# A nanobody against a peptidase C39-like domain-containing protein

The surface covered by this nanobody was a short helical stretch of a peptidase C39-like domain-containing protein, where aromatic and aliphatic side chains lay among charged ones, mostly glutamates.

Target sequence: MRGKIILDIDEVMEKKRAQSLDFKSVVQKHPMGCAIACVAARCGLSYQKAISFFENKNHAWTRGYYCPEVVMALANAGYKYKYQLFDFERHFVELETPGTIAFTKPDQQYPAGHFFLKSRRWWMNPWSNYPLITPAKASFQSELQGKVSYIIYEHY

Starting nanobody: QVQLQESGGGLVQAGGSLRLSCATSTHLSNIKFMAWFRQAPGKEREFVAVLNIKGDRADYANSVKNRFTISRDNAKNTVYLQMNSLKPEDTAVYYCAAMNRYGGIYLSSYYDNWGQGTQVTVSS

Structure prediction before any mutation:
Amino acid sequence: MRGKIILDIDEVMEKKRAQSLDFKSVVQKHPMGCAIACVAARCGLSYQKAISFFENKNHAWTRGYYCPEVVMALANAGYKYKYQLFDFERHFVELETPGTIAFTKPDQQYPAGHFFLKSRRWWMNPWSNYPLITPAKASFQSELQGKVSYIIYEHY
Amino acid sequence: QVQLQESGGGLVQAGGSLRLSCATSTHLSNIKFMAWFRQAPGKEREFVAVLNIKGDRADYANSVKNRFTISRDNAKNTVYLQMNSLKPEDTAVYYCAAMNRYGGIYLSSYYDNWGQGTQVTVSS
Repeated sequence: MRGKIILDIDEVMEKKRAQSLDFKSVVQKHPMGCAIACVAARCGLSYQKAISFFENKNHAWTRGYYCPEVVMALANAGYKYKYQLFDFERHFVELETPGTIAFTKPDQQYPAGHFFLKSRRWWMNPWSNYPLITPAKASFQSELQGKVSYIIYEHY
Repeated sequence: QVQLQESGGGLVQAGGSLRLSCATSTHLSNIKFMAWFRQAPGKEREFVAVLNIKGDRADYANSVKNRFTISRDNAKNTVYLQMNSLKPEDTAVYYCAAMNRYGGIYLSSYYDNWGQGTQVTVSS
């Protein structure tokens, strides 16, 4: 039945809805490129296309990207976002909203901090096999690693 | 220890409205979240709504979104659940709950303080 040429309307709509809520993982390709990978996954873009929305591509090799730069990259891709210092009492809704990007503060596991993208039920981690970068691997995980310091979320 | 007492339950026709109240003790200084859960006969207790203690941020189960509103009256130490457009599947015992920590706000097992519950019955 599900393999037939003609799909029913409810099945088509559920598939479209699932695709809009479940982002495909994107692995980071630079040691400091986790933000680029999160923008790519959020926007349905290749990593290479997503980096074109960041003003200074060299930061992927050096300091990485600050939250305002991530917001600007998302704006260049057509998505209106804002960032704030994370406060669980204020942001618990956004923490569960697909498309939200969380930045965890520097710790032993990610010495420069790390960006994660909220997908439907999971967090996309663009560099799950730190510190191996050739190749890095992306994964989905049920919980964030580390302590969230900033939250970047879509604002309408 | 926070004491919680629900009121406002009853029998109502489908499409009708009820407002539940949860009176809280005078010692709310440690509480971070207040929530409503419900339990139908033979089913597990399920999340309905949550409100931060400031009363300015709320979230809802998908099944009640846009029909139910959680709110708080700071002067009276009372949390409310306004239930509009009620359906027979909303029939349950409704519980008020409180917690003083972060995380697990949608999970009943993370709430430390519970009221005794109030019955809501929605007839067709």

The stretch ran from target F88 to E96. Numbering is sequential along each chain and follows no antibody scheme. All structures and binding outcomes here were computed, and none was measured.

## 1. I105V

Taken alone, I105V was predicted to bind the target far more tightly than the starting design. The starting nanobody had no dependable placement, whereas the variant settled with V105, in CDR3, against target F88 and F92. The smaller side chain may have fitted those rings better in this background, though there were no earlier contacts to compare. It became the best design so far.

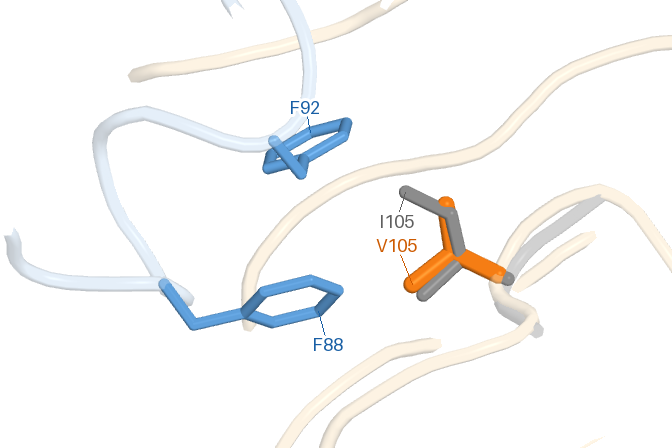
I105V beside target F88 and F92, with the old binder laid onto the new pose (old side chain gray, new one orange, target residues blue). Dashes in these pictures mark polar contacts in a single prediction; the discussion ignores those that don't recur across predictions.

## 2. N52L

With N52L engineered in, the binder was modelled as a far looser partner than the best design so far. N52, in CDR2, had hydrogen-bonded to the backbone of target E89. Leucine's side chain cannot make that bond, and apparently nothing here compensated, since the variant found no reliable pose.

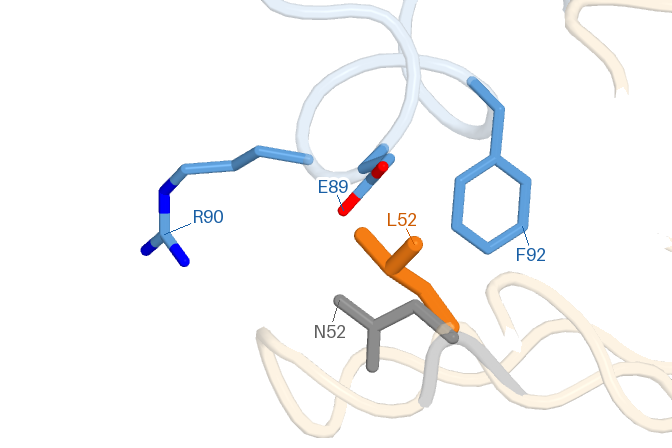
N52L laid onto the earlier pose, near target E89, R90 and F92.

## 3. N52L+G103R

All told, N52L+G103R was predicted to bind more weakly than the best design so far. In a shifted pose, L52 traded the hydrogen bond for packing on target F88, E89 and F92. In CDR3, G103 had grazed target F88, and R103 only brushed target E96.

Binder K32 gained contact with target F88, and binder Y102 with target L95 and E96. However, K32 lost its salt bridge to target E89, and binder F33 and V50 came off target E89 and F92, respectively. G103R softened the penalty of N52L, but the pair was not kept.

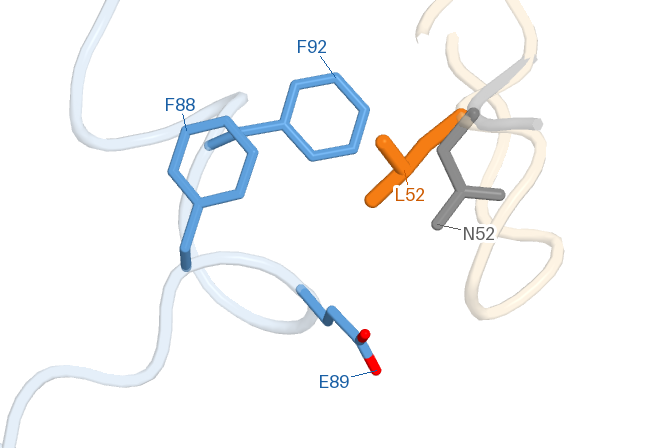
N52L with the old binder laid onto the new pose, near target F88, E89 and F92.

## 4. N52D+R57Y+V105P

I'd call N52D+R57Y+V105P a heavy loser for predicted binding against the best design so far. R57, in CDR2, had formed a salt bridge with target E94, bonded to the backbone of target R90 despite their like charges, and lain against target R90 and F92. Tyrosine removed the positive charge, aspartate put an acid near target E89, and proline constrained CDR3. Any of these could explain why no convincing pose remained.

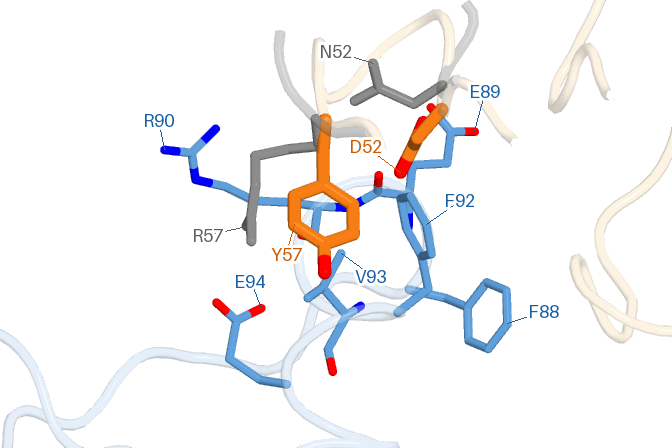
R57Y and N52D laid onto the earlier pose, near target E89, R90, F92 and E94.

## 5. D59I

Taken alone, D59I was expected to bind far less tightly than the best design so far. D59, in CDR2, had rested on target V93, and the variant could not be placed with confidence. Isoleucine would ordinarily suit a valine neighbour, so the contacts did not explain the loss.

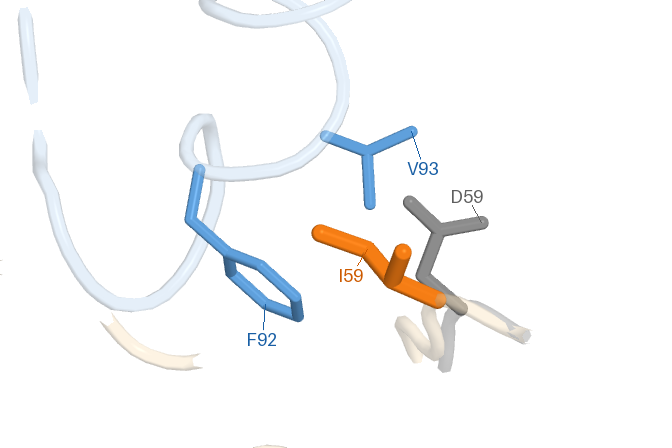
D59I laid onto the earlier pose, near target F92 and V93.

## 6. N52L+Y110E

Engineering in N52L+Y110E gave a far looser predicted partner than the best design so far. Binder Y110, in CDR3, had made no lasting target contact, while N52L again removed the bond to target E89. No settled pose emerged, so Y110E did not rescue the leucine.

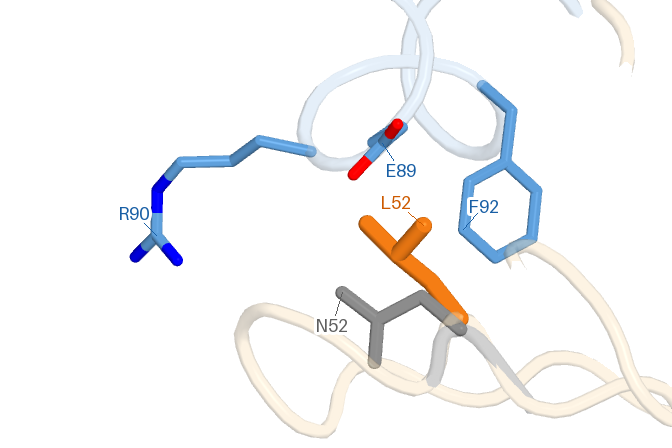
The N52L substitution laid onto the earlier pose, beside target E89, R90 and F92.

## 7. F33G

All told, F33G was computed to bind much more weakly than the best design so far. F33, in CDR1, had pressed against target F88, E89 and F92. Glycine removed the whole ring, probably leaving a gap beside the target's phenylalanines, and the binder lost its defined position.

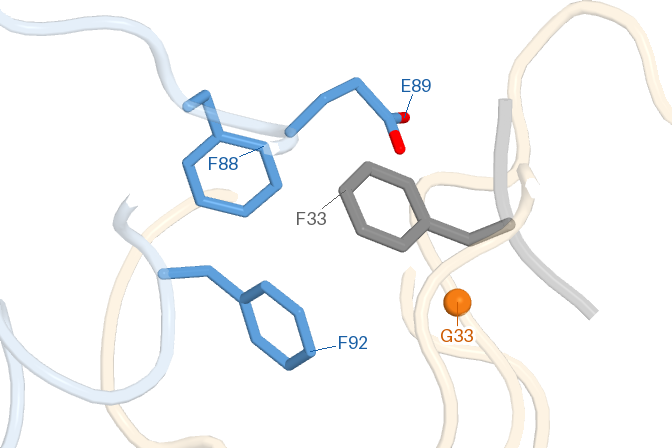
F33G beside target F88, E89 and F92.

## 8. F33R+Y102W+G103T

I'd call F33R+Y102W+G103T a large predicted loss relative to the best design so far. Arginine put a charge where binder F33 had met the target's rings. In CDR3, Y102 had contacted target F88 and hydrogen-bonded to target E89, and tryptophan lacked its hydroxyl. Threonine added bulk where G103 had skimmed target F88. The variant had no trustworthy pose, and the three effects could not be separated.

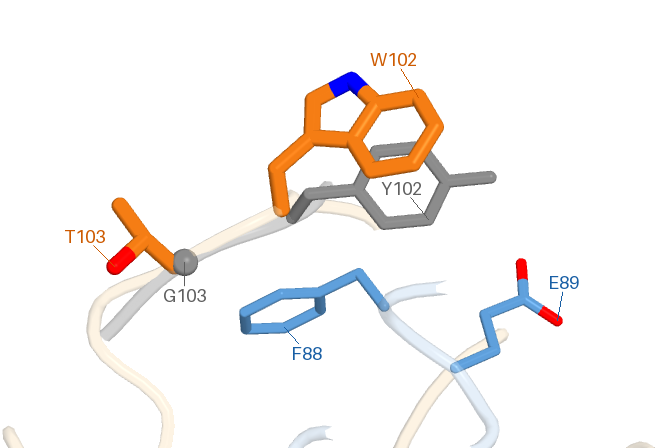
Y102W and G103T laid onto the earlier pose, near target F88 and E89.

## 9. F33G+G104A

Taken as a pair, F33G+G104A was predicted to bind far less tightly than the best design so far. G104, in CDR3, had no consistent target contact. Removing the F33 ring had already been enough to unsettle the pose, and alanine did not restore it.

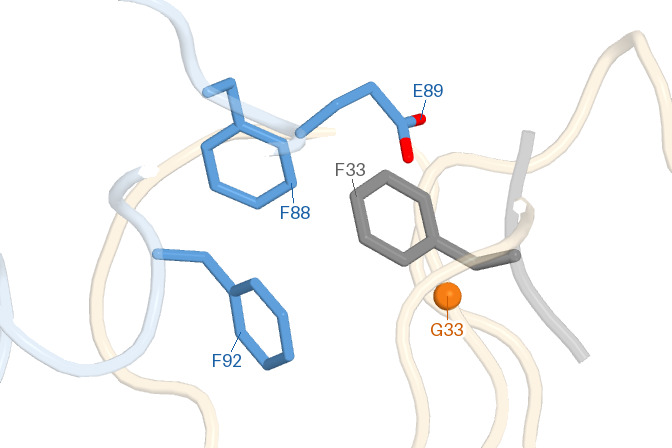
The F33G substitution with target F88, E89 and F92.

## 10. G104Y+V105N+Y106M

With G104Y+V105N+Y106M engineered into CDR3, the modelled partner was far looser than the best design so far. Binder V105 had lain on target F88 and F92, and binder Y106 on target E96, but the variant had no clear placement. A polar asparagine facing two rings was one plausible cause, as were the added bulk at 104 and the missing ring at 106.

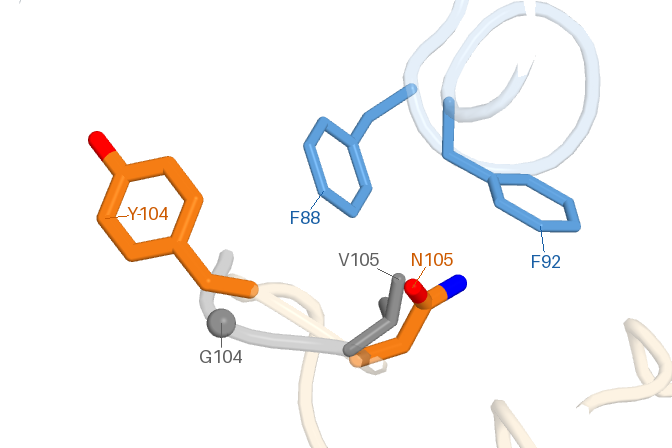
G104Y and V105N laid onto the earlier pose, near target F88 and F92.

## 11. N52L+D59I+G103R

All told, N52L+D59I+G103R was predicted to bind more strongly than the best design so far. The pose moved, and L52 sat on target F88 and F92 in place of asparagine's backbone bond. Where D59 had met only target V93, I59 spanned target F92, V93 and E96. R103 reached target E143. Binder K54 gained a salt bridge to target E89, while K32 lost its own and met target F88. Binder F33 left target E89, and binder D56 lost a salt bridge to target R90.

Only D59I separated this variant from step 3, so a substitution that hurt alone helped in company. The shifted pose probably let both aliphatic side chains share the patch around target F92. All three were carried forward with V105.

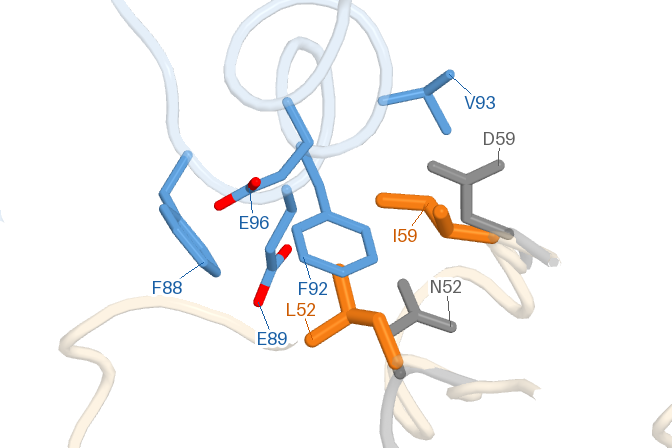
D59I and N52L with the old binder laid onto the new pose, near target F88, F92, V93 and E96.

## 12. V105I+Y110E

Engineering in V105I+Y110E made a tighter predicted partner than the best design so far. I105, the starting residue, touched target F92 and E96, as V105 had since the shift. Y110 had by then bonded to the backbone of target S142, whereas E110 made no persistent contact. Binder Y102 and Y106 gained packing on target E96, and Y106 a hydrogen bond to it, although K54 lost its salt bridge.

Closer engagement of target E96 may have outweighed the losses, and the new surroundings of position 105 may have left room for isoleucine. Neither substitution could be credited separately, and both were kept.

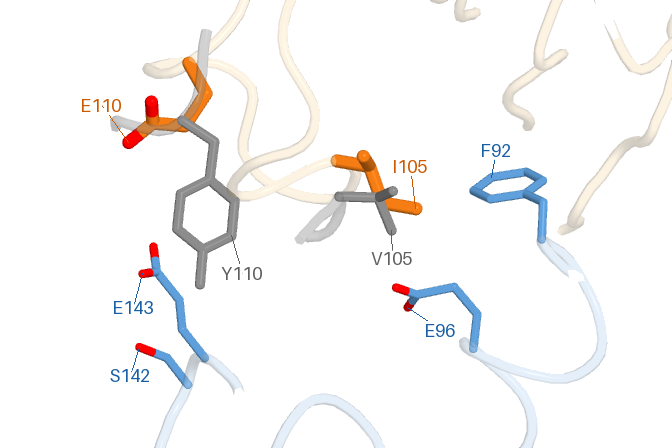
V105I and Y110E with target F92, E96, S142 and E143.

## 13. R57L

Taken alone, R57L was expected to bind far less tightly than the best design so far. R57 had held target E94 by a salt bridge and the backbone of target R90 by a hydrogen bond, while leaning on target V93. Leucine could offer only the packing, which probably explained why no reliable pose survived.

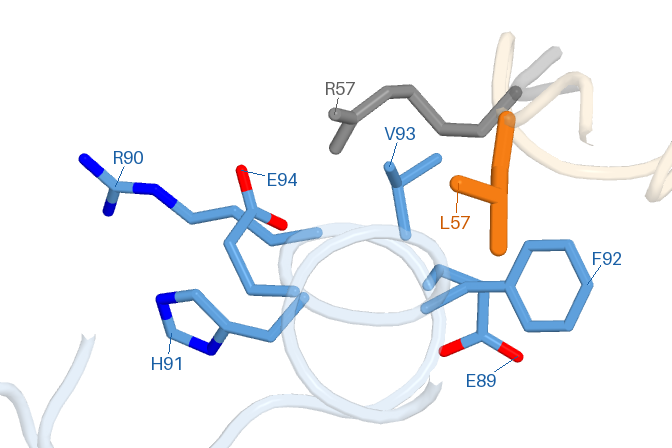
R57L laid onto the earlier pose, near target R90, V93 and E94.

## 14. F33V

Once F33V was engineered in, the binder was modelled as a far looser partner than the best design so far. F33 had still rested on target F88 and F92, and the variant lacked a credible placement. Valine is nonpolar but short, which suggested that this position needed the reach or flat face of a ring.

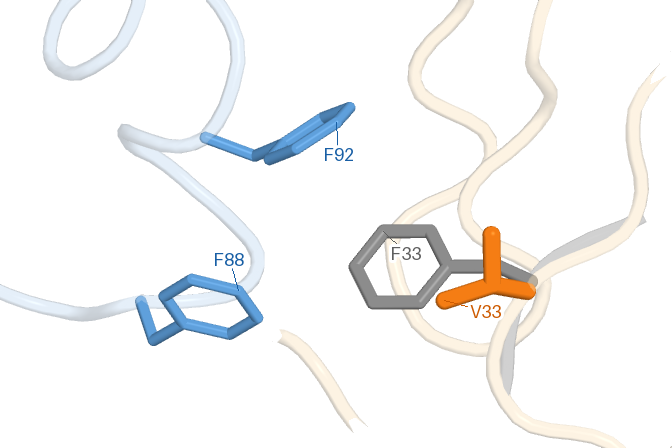
F33V laid onto the earlier pose, near target F88 and F92.

## 15. L52N+R103G+Y106R

All told, L52N+R103G+Y106R was computed to bind much more weakly than the best design so far. L52 had covered target F88, E89 and F92. In a shifted pose, N52 regained the backbone bond to E89 but packed only against F92. Position 103 swapped a faint touch on target E143 for one on target F88. R106 formed a salt bridge with target E96, replacing tyrosine's hydrogen bond and its packing on target E96 and R121.

Binder R57 gained target F92, but binder K32, K54 and Y102 lost packing on target F88, E89 and F92, respectively. The new polar bonds apparently did not repay the lost packing, though no single substitution could be blamed.

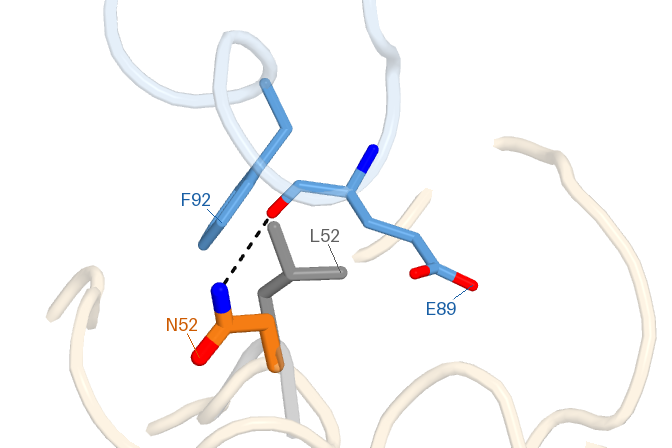
L52N with the old binder laid onto the new pose, near target E89 and F92.

## 16. L52Y+K54T+Y102E

I'd call L52Y+K54T+Y102E a loser by a wide margin for predicted binding, compared with the best design so far. Y102 had contacted target F88, F92, L95 and E96, with a hydrogen bond to the last. Glutamate removed that ring and may have repelled E96. In CDR2, tyrosine may have crowded leucine's place, and threonine lacked the reach of K54 toward target E89. No dependable pose was available to distinguish these causes.

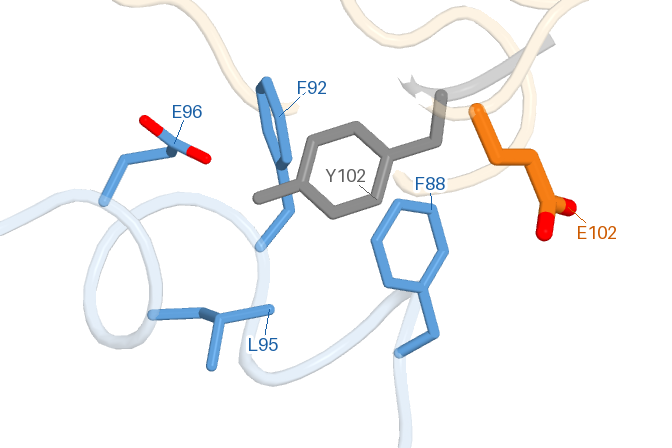
Y102E laid onto the earlier pose, near target F88, F92, L95 and E96.

## 17. G55Y

Taken alone, G55Y was predicted to bind far less tightly than the best design so far. G55, in CDR2, had only grazed target E89, yet the variant had no settled position. So slight a contact explained little, but tyrosine may have clashed or disturbed a turn that needed glycine.

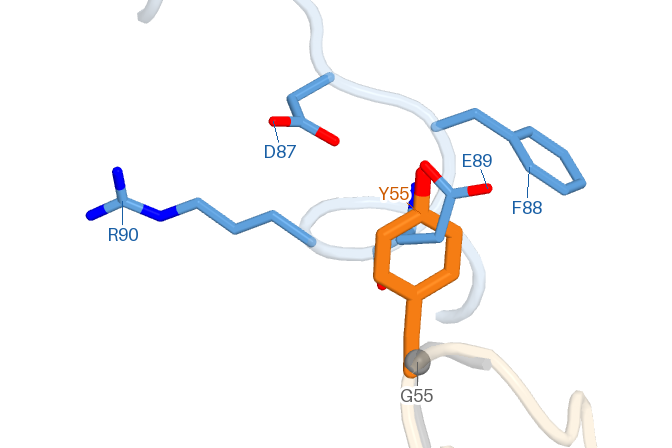
G55Y laid onto the earlier pose, near target D87, F88, E89 and R90.

## The resulting design and what the target wants

The best design overall came from step 12 and differed from the start by N52L+D59I+G103R+Y110E. It was predicted to bind far better than the start, with moderate confidence in the modelled interface.

Final sequence: QVQLQESGGGLVQAGGSLRLSCATSTHLSNIKFMAWFRQAPGKEREFVAVLLIKGDRAIYANSVKNRFTISRDNAKNTVYLQMNSLKPEDTAVYYCAAMNRYRGIYLSSEYDNWGQGTQVTVSS

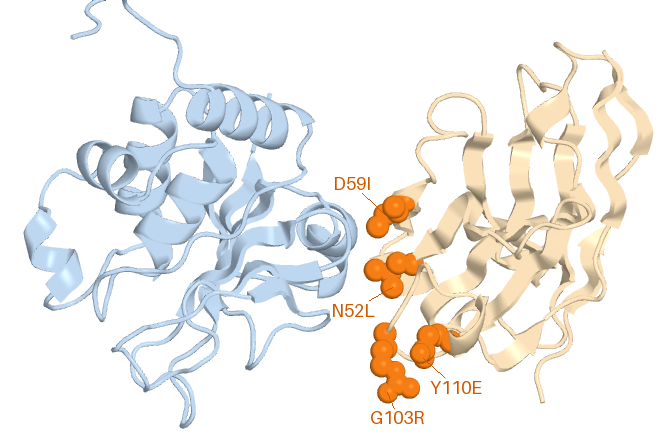
The whole final complex, with the target pale blue, the binder pale orange and side chains that differ from the start as orange spheres.

The predictions favored a nonpolar cover over target F88, F92 and V93, built from aromatic side chains at binder positions 33 and 102 and branched aliphatic ones at 52, 59 and 105. Binder L52 and I59 paid off when combined with R103, although each hurt alone. Valine at 105 was favored in the starting background, while isoleucine served in the later one alongside E110.

Around that cover, the predictions favored binder R57 for target E94 and the R90 backbone, and binder Y102 and Y106 for hydrogen bonds to target E96. Binder K32 and K54 added packing on target F88 and E89.

The clearest things to avoid in the binder were shrinking F33, replacing R57 with a purely nonpolar side chain and putting a bulky ring at G55. Proline or asparagine at 105, glutamate at 102 and arginine at 106 also appeared in variants with much weaker predicted binding, but only alongside other substitutions.